A glutamate on one strand gives this binding site its character: an acid with nonpolar and sulfur-bearing neighbors, among them a leucine, two cysteines and a methionine. It belongs to a Limnobacter protein of the glyoxalase/bleomycin resistance protein/dioxygenase family, and the binder facing it is an antibody Fv. The structures and the outcomes described here are all computed, not measured, so an experiment could disagree with any of them.

Target sequence: MTEPIMKRPEIMCSYLNFDGNCEEAMAAYADALDGELECCMYFEGSDAENHVPDHWHGKVLHAQLKIGPWTLMACDAPPGMYTKPQGMHVQITVDNAADAEKIYAALSKGGTVTMKLERTFWAERFGMWVDRFGIPWMINFQGDVQ

Starting binder, heavy chain then light chain: VH: QVQLKQSDAELVKPGASVKISCKASGYTFPNPSAHWVKQKPEQGLDWIGYIYSSGILVKYNEKFKDKVTLTADKSSSTASMHLNSLTSEDSAVYFCKRTFWNFEYWGQGTTLTVSS VL: DILMTQSHKFMSTSVGDRVSITCKASQDIRRELAWYQQKPGRSPKVLIYSASKRHTGVPDRFTGSGSGTDFTLTISNVQSEDLTDYFCQQSFSFALTFGVGTKLELK

This is the structural model for those sequences.
Amino acid sequence: MTEPIMKRPEIMCSYLNFDGNCEEAMAAYADALDGELECCMYFEGSDAENHVPDHWHGKVLHAQLKIGPWTLMACDAPPGMYTKPQGMHVQITVDNAADAEKIYAALSKGGTVTMKLERTFWAERFGMWVDRFGIPWMINFQGDVQ
Amino acid sequence: QVQLKQSDAELVKPGASVKISCKASGYTFPNPSAHWVKQKPEQGLDWIGYIYSSGILVKYNEKFKDKVTLTADKSSSTASMHLNSLTSEDSAVYFCKRTFWNFEYWGQGTTLTVSS
Amino acid sequence: DILMTQSHKFMSTSVGDRVSITCKASQDIRRELAWYQQKPGRSPKVLIYSASKRHTGVPDRFTGSGSGTDFTLTISNVQSEDLTDYFCQQSFSFALTFGVGTKLELK
Repeated sequence: MTEPIMKRPEIMCSYLNFDGNCEEAMAAYADALDGELECCMYFEGSDAENHVPDHWHGKVLHAQLKIGPWTLMACDAPPGMYTKPQGMHVQITVDNAADAEKIYAALSKGGTVTMKLERTFWAERFGMWVDRFGIPWMINFQGDVQ
Repeated sequence: QVQLKQSDAELVKPGASVKISCKASGYTFPNPSAHWVKQKPEQGLDWIGYIYSSGILVKYNEKFKDKVTLTADKSSSTASMHLNSLTSEDSAVYFCKRTFWNFEYWGQGTTLTVSS
Repeated sequence: DILMTQSHKFMSTSVGDRVSITCKASQDIRRELAWYQQKPGRSPKVLIYSASKRHTGVPDRFTGSGSGTDFTLTISNVQSEDLTDYFCQQSFSFALTFGVGTKLELK
């Protein structure tokens, strides 16, 4: 009872790295998830400009995507610093099958399905994929299973 | 320091088309989106849609989907709204709004009057 | 579409008073609610975003509260320049929607 209550973070979200296609990817996510790009800052004109080659100046230093109350952040990793994301997924939970199918179709297009969207023992719809930009996703619609 | 300058008031005939522009100045970085809002006298505000500054992403309010086309030119920092097949119901003040992080900027508004 | 309802079109107050303006959403919008001020002939000005966060340069006398469906803008120590229109706007889902507004008037 005598310890102070710690403040919660103002925000906690994934920060995605891309290999030069961050703007296209984040726009595609905004479209598929009914979101908005709030911020897109480029290397050109920033303090980081001199730390990347000229052909990287048009790439994204920082982008922020808002989807209702949720946020994703991202950038284009400087040349030589990109590592394909592994051992993690951006997780989506929806409350109906139609939304699960729509988002799955939109975001898995051109990518690799690692678990087909279908019924499991824990969910009426569950699927996993790596999208065409290299980001791993999963989507869950629990519904009335069990 | 950041300013959104909208094009001047317009008086047009029914059936015509019009373009309302919104130009940003004072930015050191591109603005990612522009929103458009319609306000009729003594009425509420209607959100028309938004466009990402590169033009790659556009979202429309369904009630305006057949009336409005949004475009953007990143190199000139200008967003534009085209309204077609004008009627008296389109007479209103139209605002552009742009955001950057937690900053929000509004244009001064453009009054459109559709009169026969 | 999410309907945003401001039950009072007009509210009367005096300079120095405390007044609360309400806004109700037709569904849970969590904290995705902004409050705007608009003076006649001017463009809207954001006061509050994320239900309770004051926008840059907004005086401390403006406070926002609520979450879910019920939201309140409170103006403490009302000033003469505060006697104008206020409306809420949800950003939880497209299409973005606004309340019809509440006009704050001198008693």

Binder residues carry the prefix H: or L: and are numbered straight along each chain; target residues carry no prefix. The glutamate is E36. In the starting model H:H35 hydrogen-bonds to it and H:Y50 lies against it. H:Y52 covers E23, L37 and C40, while H:F100 and H:W101 reach the strand around C39 and M41. The light chain covers the loop at G68 and P69, and L:E32 forms a salt bridge with K66. At the edges, H:K59 pairs with D31 and D34, and L:K53 with E10.

The first variant carries L:R30F, in the first light-chain loop. The arginine lies against P69 and W70, with no acidic partner there. Annotation for the binder: L:R30F makes it bind the target better, by prediction, and the change is carried forward. The phenylalanine covers the same two residues. A likely reason is that an uncharged aromatic ring suits proline and tryptophan better than a charged side chain does. The gain comes despite the loss of H:K59's salt bridge with D31 and of H:H35's packing against E36.

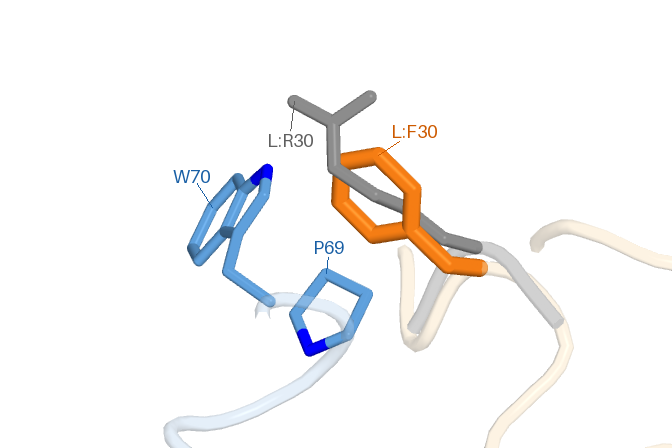
Close-up of L:R30F with target residues P69 and W70; the old side chain is gray, the new one orange and the target's residues blue. In every panel, a dashed line is a polar contact in that particular model; the text follows the consensus of the predictions, so the two can differ.

The next variant combines H:Y50T and H:F100N. In the current lead, H:Y50 rests on E36 and its side chain hydrogen-bonds to the backbone of G35, while H:F100 sits against C39 and M41. For the H:Y50T and H:F100N variant, binding to the target probably deteriorates, so the current lead stays. Neither new side chain keeps a lasting contact in the model. H:Y52 also lets go of E23 and C40, though H:I56, H:L57 and H:K59 pick up small contacts nearby. Losing two aromatic side chains at once plausibly explains the drop, but the pair cannot show which loss matters more.

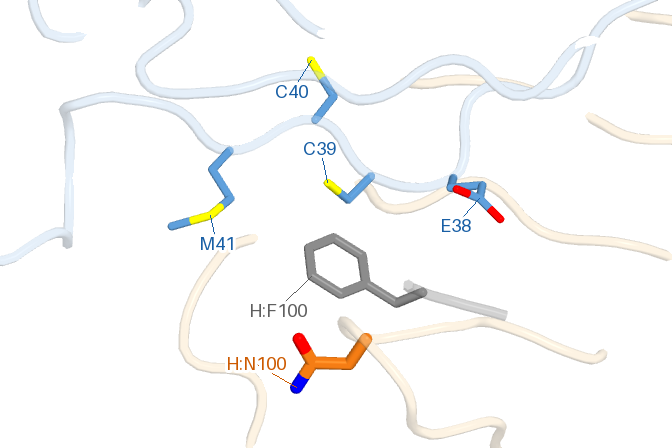
Close-up of H:F100N with target residues E38, C39, C40 and M41.

H:Y52K changes a residue in the second heavy-chain loop. The tyrosine spreads over E23, L37 and C40. Evaluated with H:Y52K, this binder is predicted to bind far more weakly than the current lead, which remains in place. A lysine near E23 might look like an easy salt bridge, but the model does not place the new side chain reliably. The contacts therefore cannot explain the size of the loss.

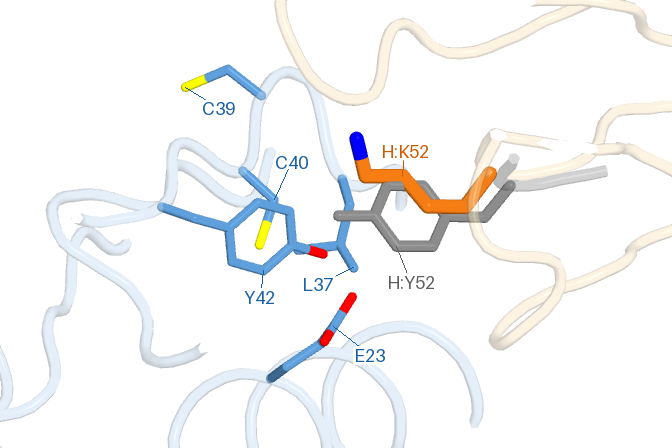
Close-up of H:Y52K with target residues E23, L37, C39, C40 and Y42.

H:Y52T changes the same tyrosine, with the same three neighbors, to a small, uncharged residue. Carrying H:Y52T, the binder is predicted to attach to the target more firmly, and it becomes the current lead. The threonine touches only L37, and H:W101 drops its contacts with C39 and M41. In exchange, H:I56 reaches E23 and L:F92 reaches G68. The smaller side chain may leave room for its neighbors to settle, though a contact tally alone would not have forecast a gain.

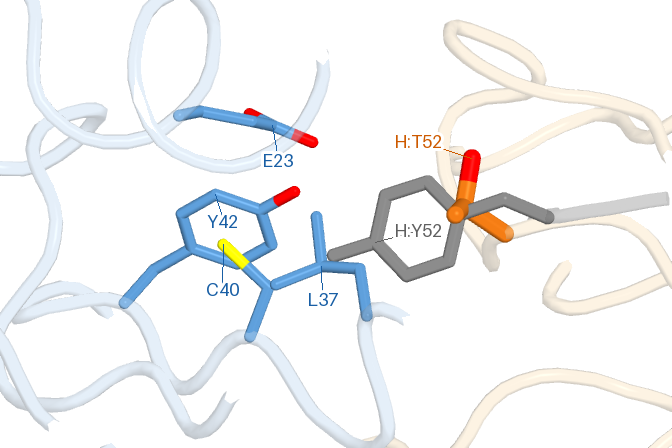
Close-up of H:Y52T with target residues E23, L37, C40 and Y42.

Another paired variant joins H:L57V to L:L96Y. H:L57 touches A27 and D31, whereas L:L96 has no lasting contact with the target. The way I see it, H:L57V with L:L96Y is a predicted gain for binding, and both changes are carried forward. The valine keeps A27, and the new tyrosine hydrogen-bonds to E36. Close by, the side chain of H:S33 gains a hydrogen bond to the backbone of E38, and that of H:Y50 now bonds to the backbone of L37 instead of G35. The new polar contact with E36 is an attractive explanation, but the two changes are not separated.

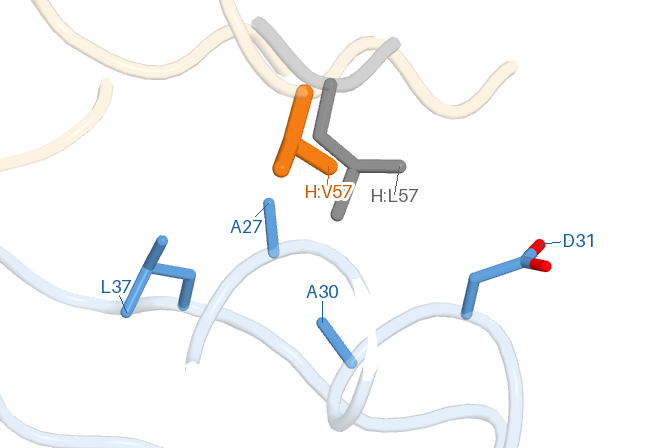
Close-up of H:L57V with target residues A27, A30, D31 and L37.

H:H35R puts a larger, charged side chain where the histidine hydrogen-bonds to E36. Annotation for the binder: H:H35R makes it bind the target much worse, by prediction, and the current lead is unchanged. Yet the arginine forms a salt bridge with E36 and a hydrogen bond to the backbone of E38. What disappears is the whole hydrogen-bond set of H:S33: its side chain's bonds to the backbones of L37 and E38, and its own backbone's bond to the backbone of E38. The arginine's size probably disturbs this neighbor, at a cost its new bonds do not repay.

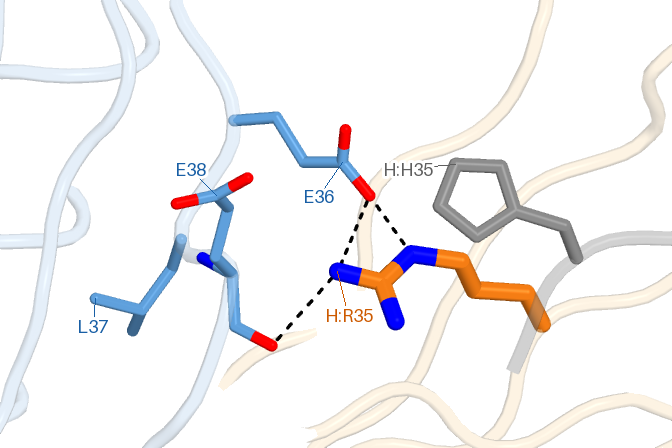
Close-up of H:H35R with target residues E36, L37 and E38.

L:F92M swaps an aromatic side chain for a flexible, nonpolar one. The phenylalanine lies on G68 and P69. For the L:F92M variant, predicted binding to the target probably persists unchanged, and the change is not carried forward. The methionine covers the same glycine and proline, which suggests that nonpolar cover matters more here than an aromatic ring.

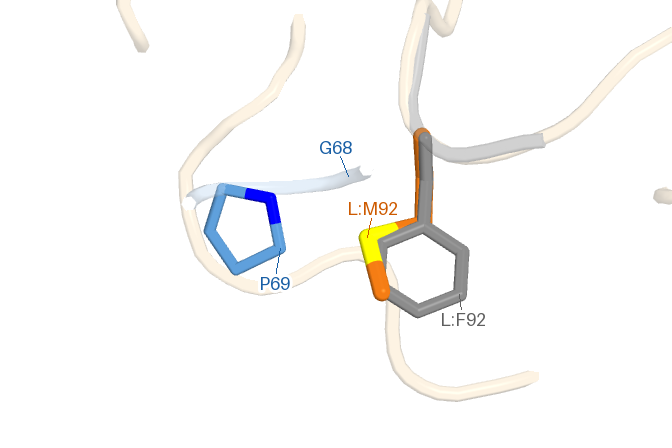
Close-up of L:F92M with target residues G68 and P69.

H:S33K replaces a small residue at the center of the strand contacts. The side chain of H:S33 hydrogen-bonds to the backbones of L37 and E38, and its backbone bonds to that of E38. Evaluated with H:S33K, this binder is predicted to bind far more weakly than the current lead, which stays. The lysine makes a salt bridge with E36 and keeps a side-chain bond to the backbone of E38, but the bond to L37 and the backbone pairing are gone. H:F29 and H:I56 also lose contacts. A long side chain probably fits poorly here, even with an acid within reach.

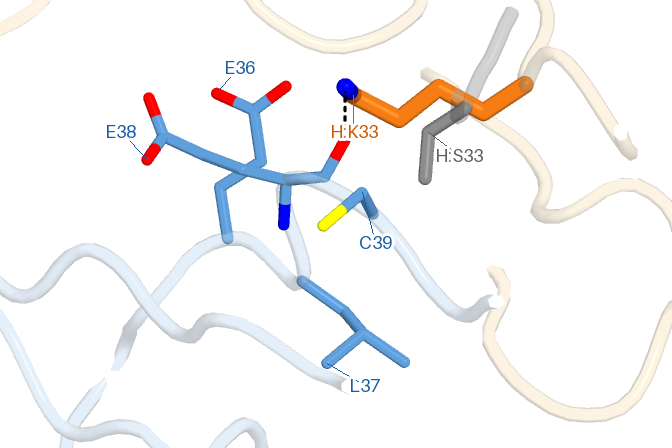
Close-up of H:S33K with target residues E36, L37, E38 and C39.

H:F100L trims an aromatic residue in the third heavy-chain loop. The phenylalanine touches C39 and Q64. Carrying H:F100L, the binder is predicted to attach to the target with equal firmness, and the current lead stays as it is. The leucine rests on E38 and C39, H:W101 gains I11, and H:F29 gives up S46. Leucine is still bulky and nonpolar, which may be enough beside C39.

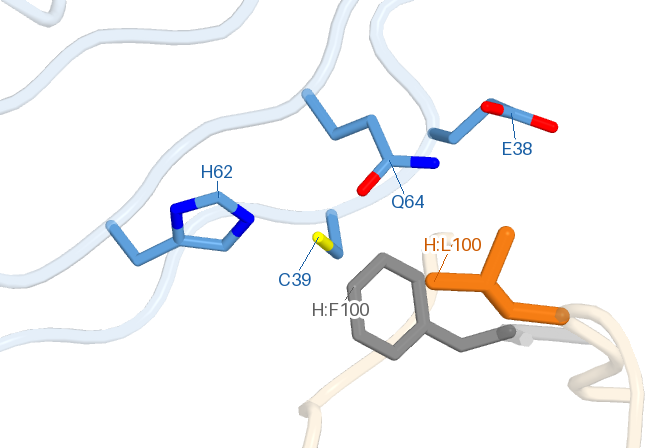
Close-up of H:F100L with target residues E38, C39, H62 and Q64.

H:S33T returns to the serine and its three hydrogen bonds, keeping the hydroxyl and adding only a methyl group. The way I see it, H:S33T is a predicted loss for binding, and it is not adopted. The threonine holds just one of those bonds, from its side chain to the backbone of E38. H:F29 leaves M41 and S46, and H:I56 leaves A27. Even this little extra bulk seems to be too much.

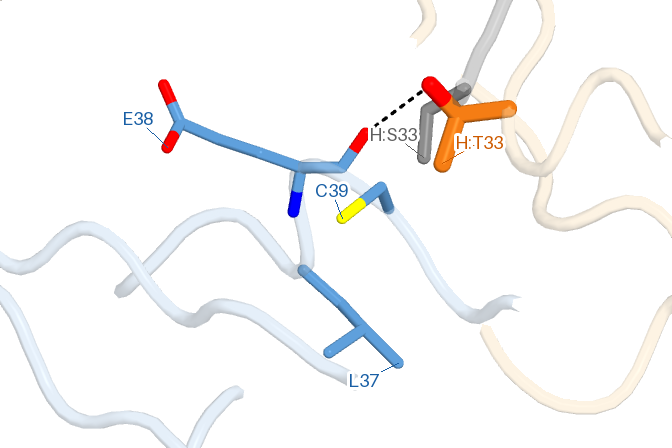
Close-up of H:S33T with target residues L37, E38 and C39.

The next variant pairs H:F29R with H:I56V. H:F29 lies over M41, S46 and L61, and H:I56 touches E23 and A27. Annotation for the binder: H:F29R with H:I56V makes it bind the target no differently, by prediction, so the current lead stands. The arginine grazes only G45, and the valine keeps E23 but not A27. The lost contacts do not explain the steady result. Both positions may be tolerant, or one change may offset the other.

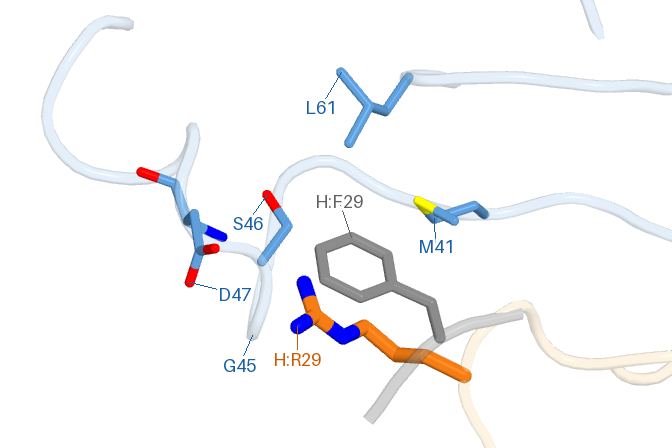
Close-up of H:F29R with target residues M41, G45, S46, D47 and L61.

H:I56P is made together with L:Y96L. H:I56 again touches E23 and A27, and L:Y96 hydrogen-bonds to E36. For the H:I56P and L:Y96L variant, predicted binding to the target probably deteriorates sharply, and neither change is kept. The proline retains E23 alone, while the leucine has no lasting contact. Losing the bond to E36 may contribute, but the two effects cannot be divided.

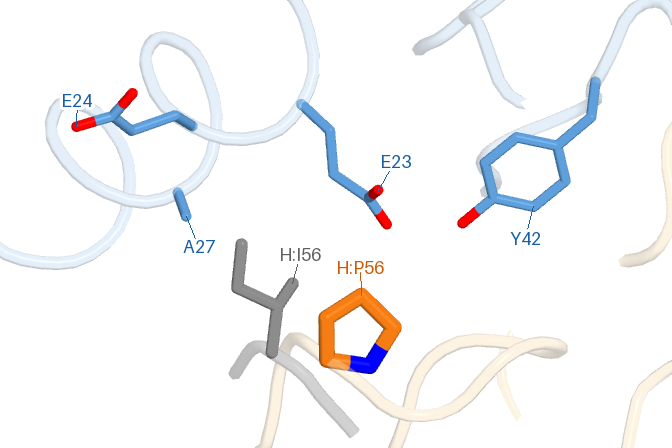
Close-up of H:I56P with target residues E23, E24, A27 and Y42.

H:N31Q lengthens a polar side chain in the first heavy-chain loop. The asparagine only brushes the strand from E38 to Y42. Evaluated with H:N31Q, this binder is predicted to bind as strongly as the current lead, which is kept. The glutamine lightly touches C39 and C40, and H:V57 gains L37. A polar residue making such faint contacts probably has little to lose.

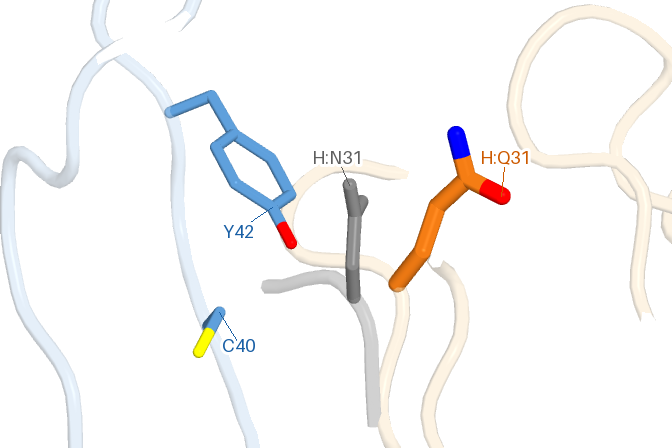
Close-up of H:N31Q with target residues C40 and Y42.

H:Y50D puts an acid where the tyrosine lies against E36 and hydrogen-bonds to the backbone of L37. Carrying H:Y50D, the binder is predicted to attach to the target less firmly, and the current lead remains. The aspartate stays against E36, loses the bond to L37, and leaves two negative charges close together. Their repulsion is the likely reason. H:K59 gains a bond to the backbone of A30, while H:S33 loses its side-chain bond to E38.

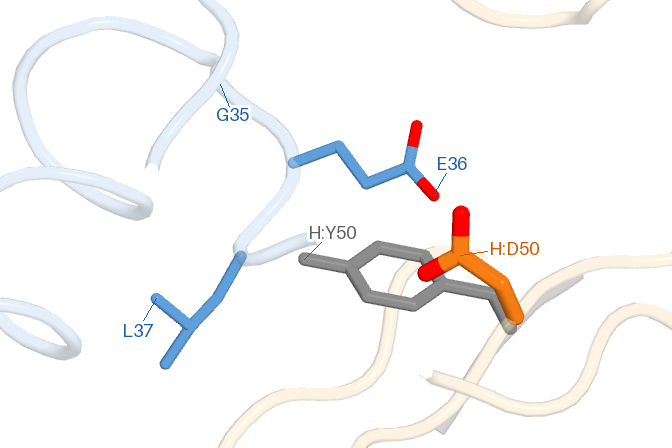
Close-up of H:Y50D with target residues G35, E36 and L37.

H:S33F places a large aromatic ring where the serine makes its three backbone-directed bonds. The way I see it, H:S33F is a large predicted loss for binding, and the serine stays. The phenylalanine covers L37, E38, C39 and C40 but makes none of those hydrogen bonds. Broad nonpolar contact apparently does not replace them.

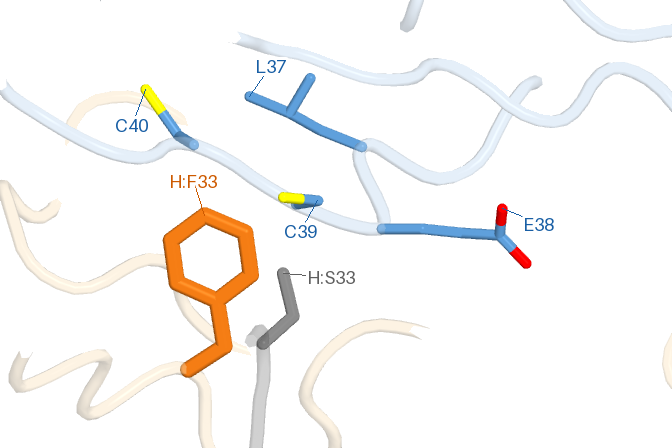
Close-up of H:S33F with target residues L37, E38, C39 and C40.

H:T52D gives a negative charge to the position where the threonine rests on L37. Annotation for the binder: H:T52D makes it bind the target worse, by prediction, and the threonine is retained. The aspartate still touches L37. Around it, H:S33 trades its side-chain bonds to the backbones of L37 and E38 for one to E36, and H:I56 loses A27. A charge against leucine is probably unwelcome.

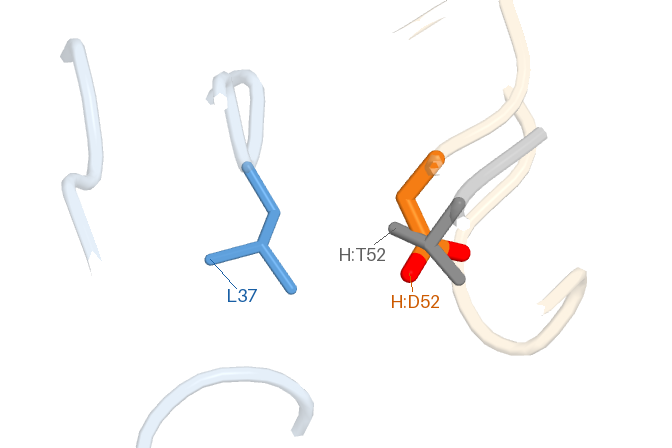
Close-up of H:T52D with target residue L37.

The best design overall therefore carries L:R30F, H:Y52T, H:L57V and L:L96Y, and its predicted binding is far better than that of the starting binder.

Final binder, heavy chain then light chain: VH: QVQLKQSDAELVKPGASVKISCKASGYTFPNPSAHWVKQKPEQGLDWIGYITSSGIVVKYNEKFKDKVTLTADKSSSTASMHLNSLTSEDSAVYFCKRTFWNFEYWGQGTTLTVSS VL: DILMTQSHKFMSTSVGDRVSITCKASQDIFRELAWYQQKPGRSPKVLIYSASKRHTGVPDRFTGSGSGTDFTLTISNVQSEDLTDYFCQQSFSFAYTFGVGTKLELK

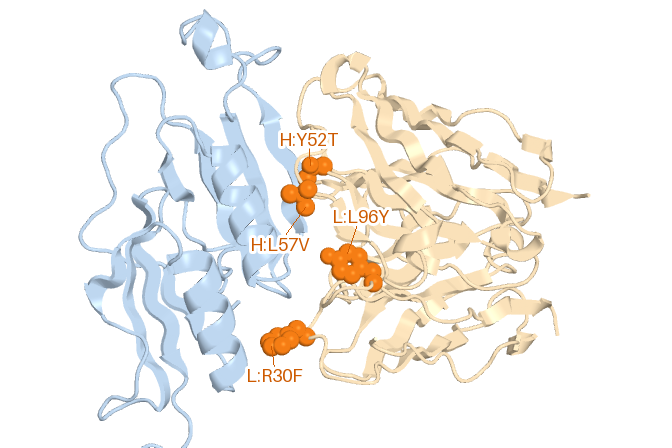
The whole final complex, with the target pale blue, the binder pale orange and the side chains that differ from the start shown as orange spheres.

What the predictions favor is a close, modestly sized fit along the strand from E36 to E38. H:33 wants serine: threonine, lysine and phenylalanine all lose there. H:35 favors histidine, which bonds to E36 without the bulk of arginine. H:50 favors tyrosine over an acid; threonine there is less certain, having been tried only alongside H:F100N. H:52 suits a small, uncharged residue, since threonine improves on tyrosine while lysine and aspartate lose. At L:96, a tyrosine bonding to E36 looks useful, though it was never tested alone.

Toward P69, nonpolar side chains serve well: phenylalanine at L:30, and phenylalanine or methionine at L:92. H:100 accepts phenylalanine or leucine, and H:31 accepts asparagine or glutamine. H:29 and H:56 remain unresolved because their changes came in pairs. The salt bridges from L:E32 to K66, L:K53 to E10 and H:K59 to D34 are sensible to keep, but no variant tests them. Above all, avoid bulk at H:33 and an acid at H:50 or H:52, and do not assume that a new salt bridge to E36 pays for the hydrogen bonds it displaces.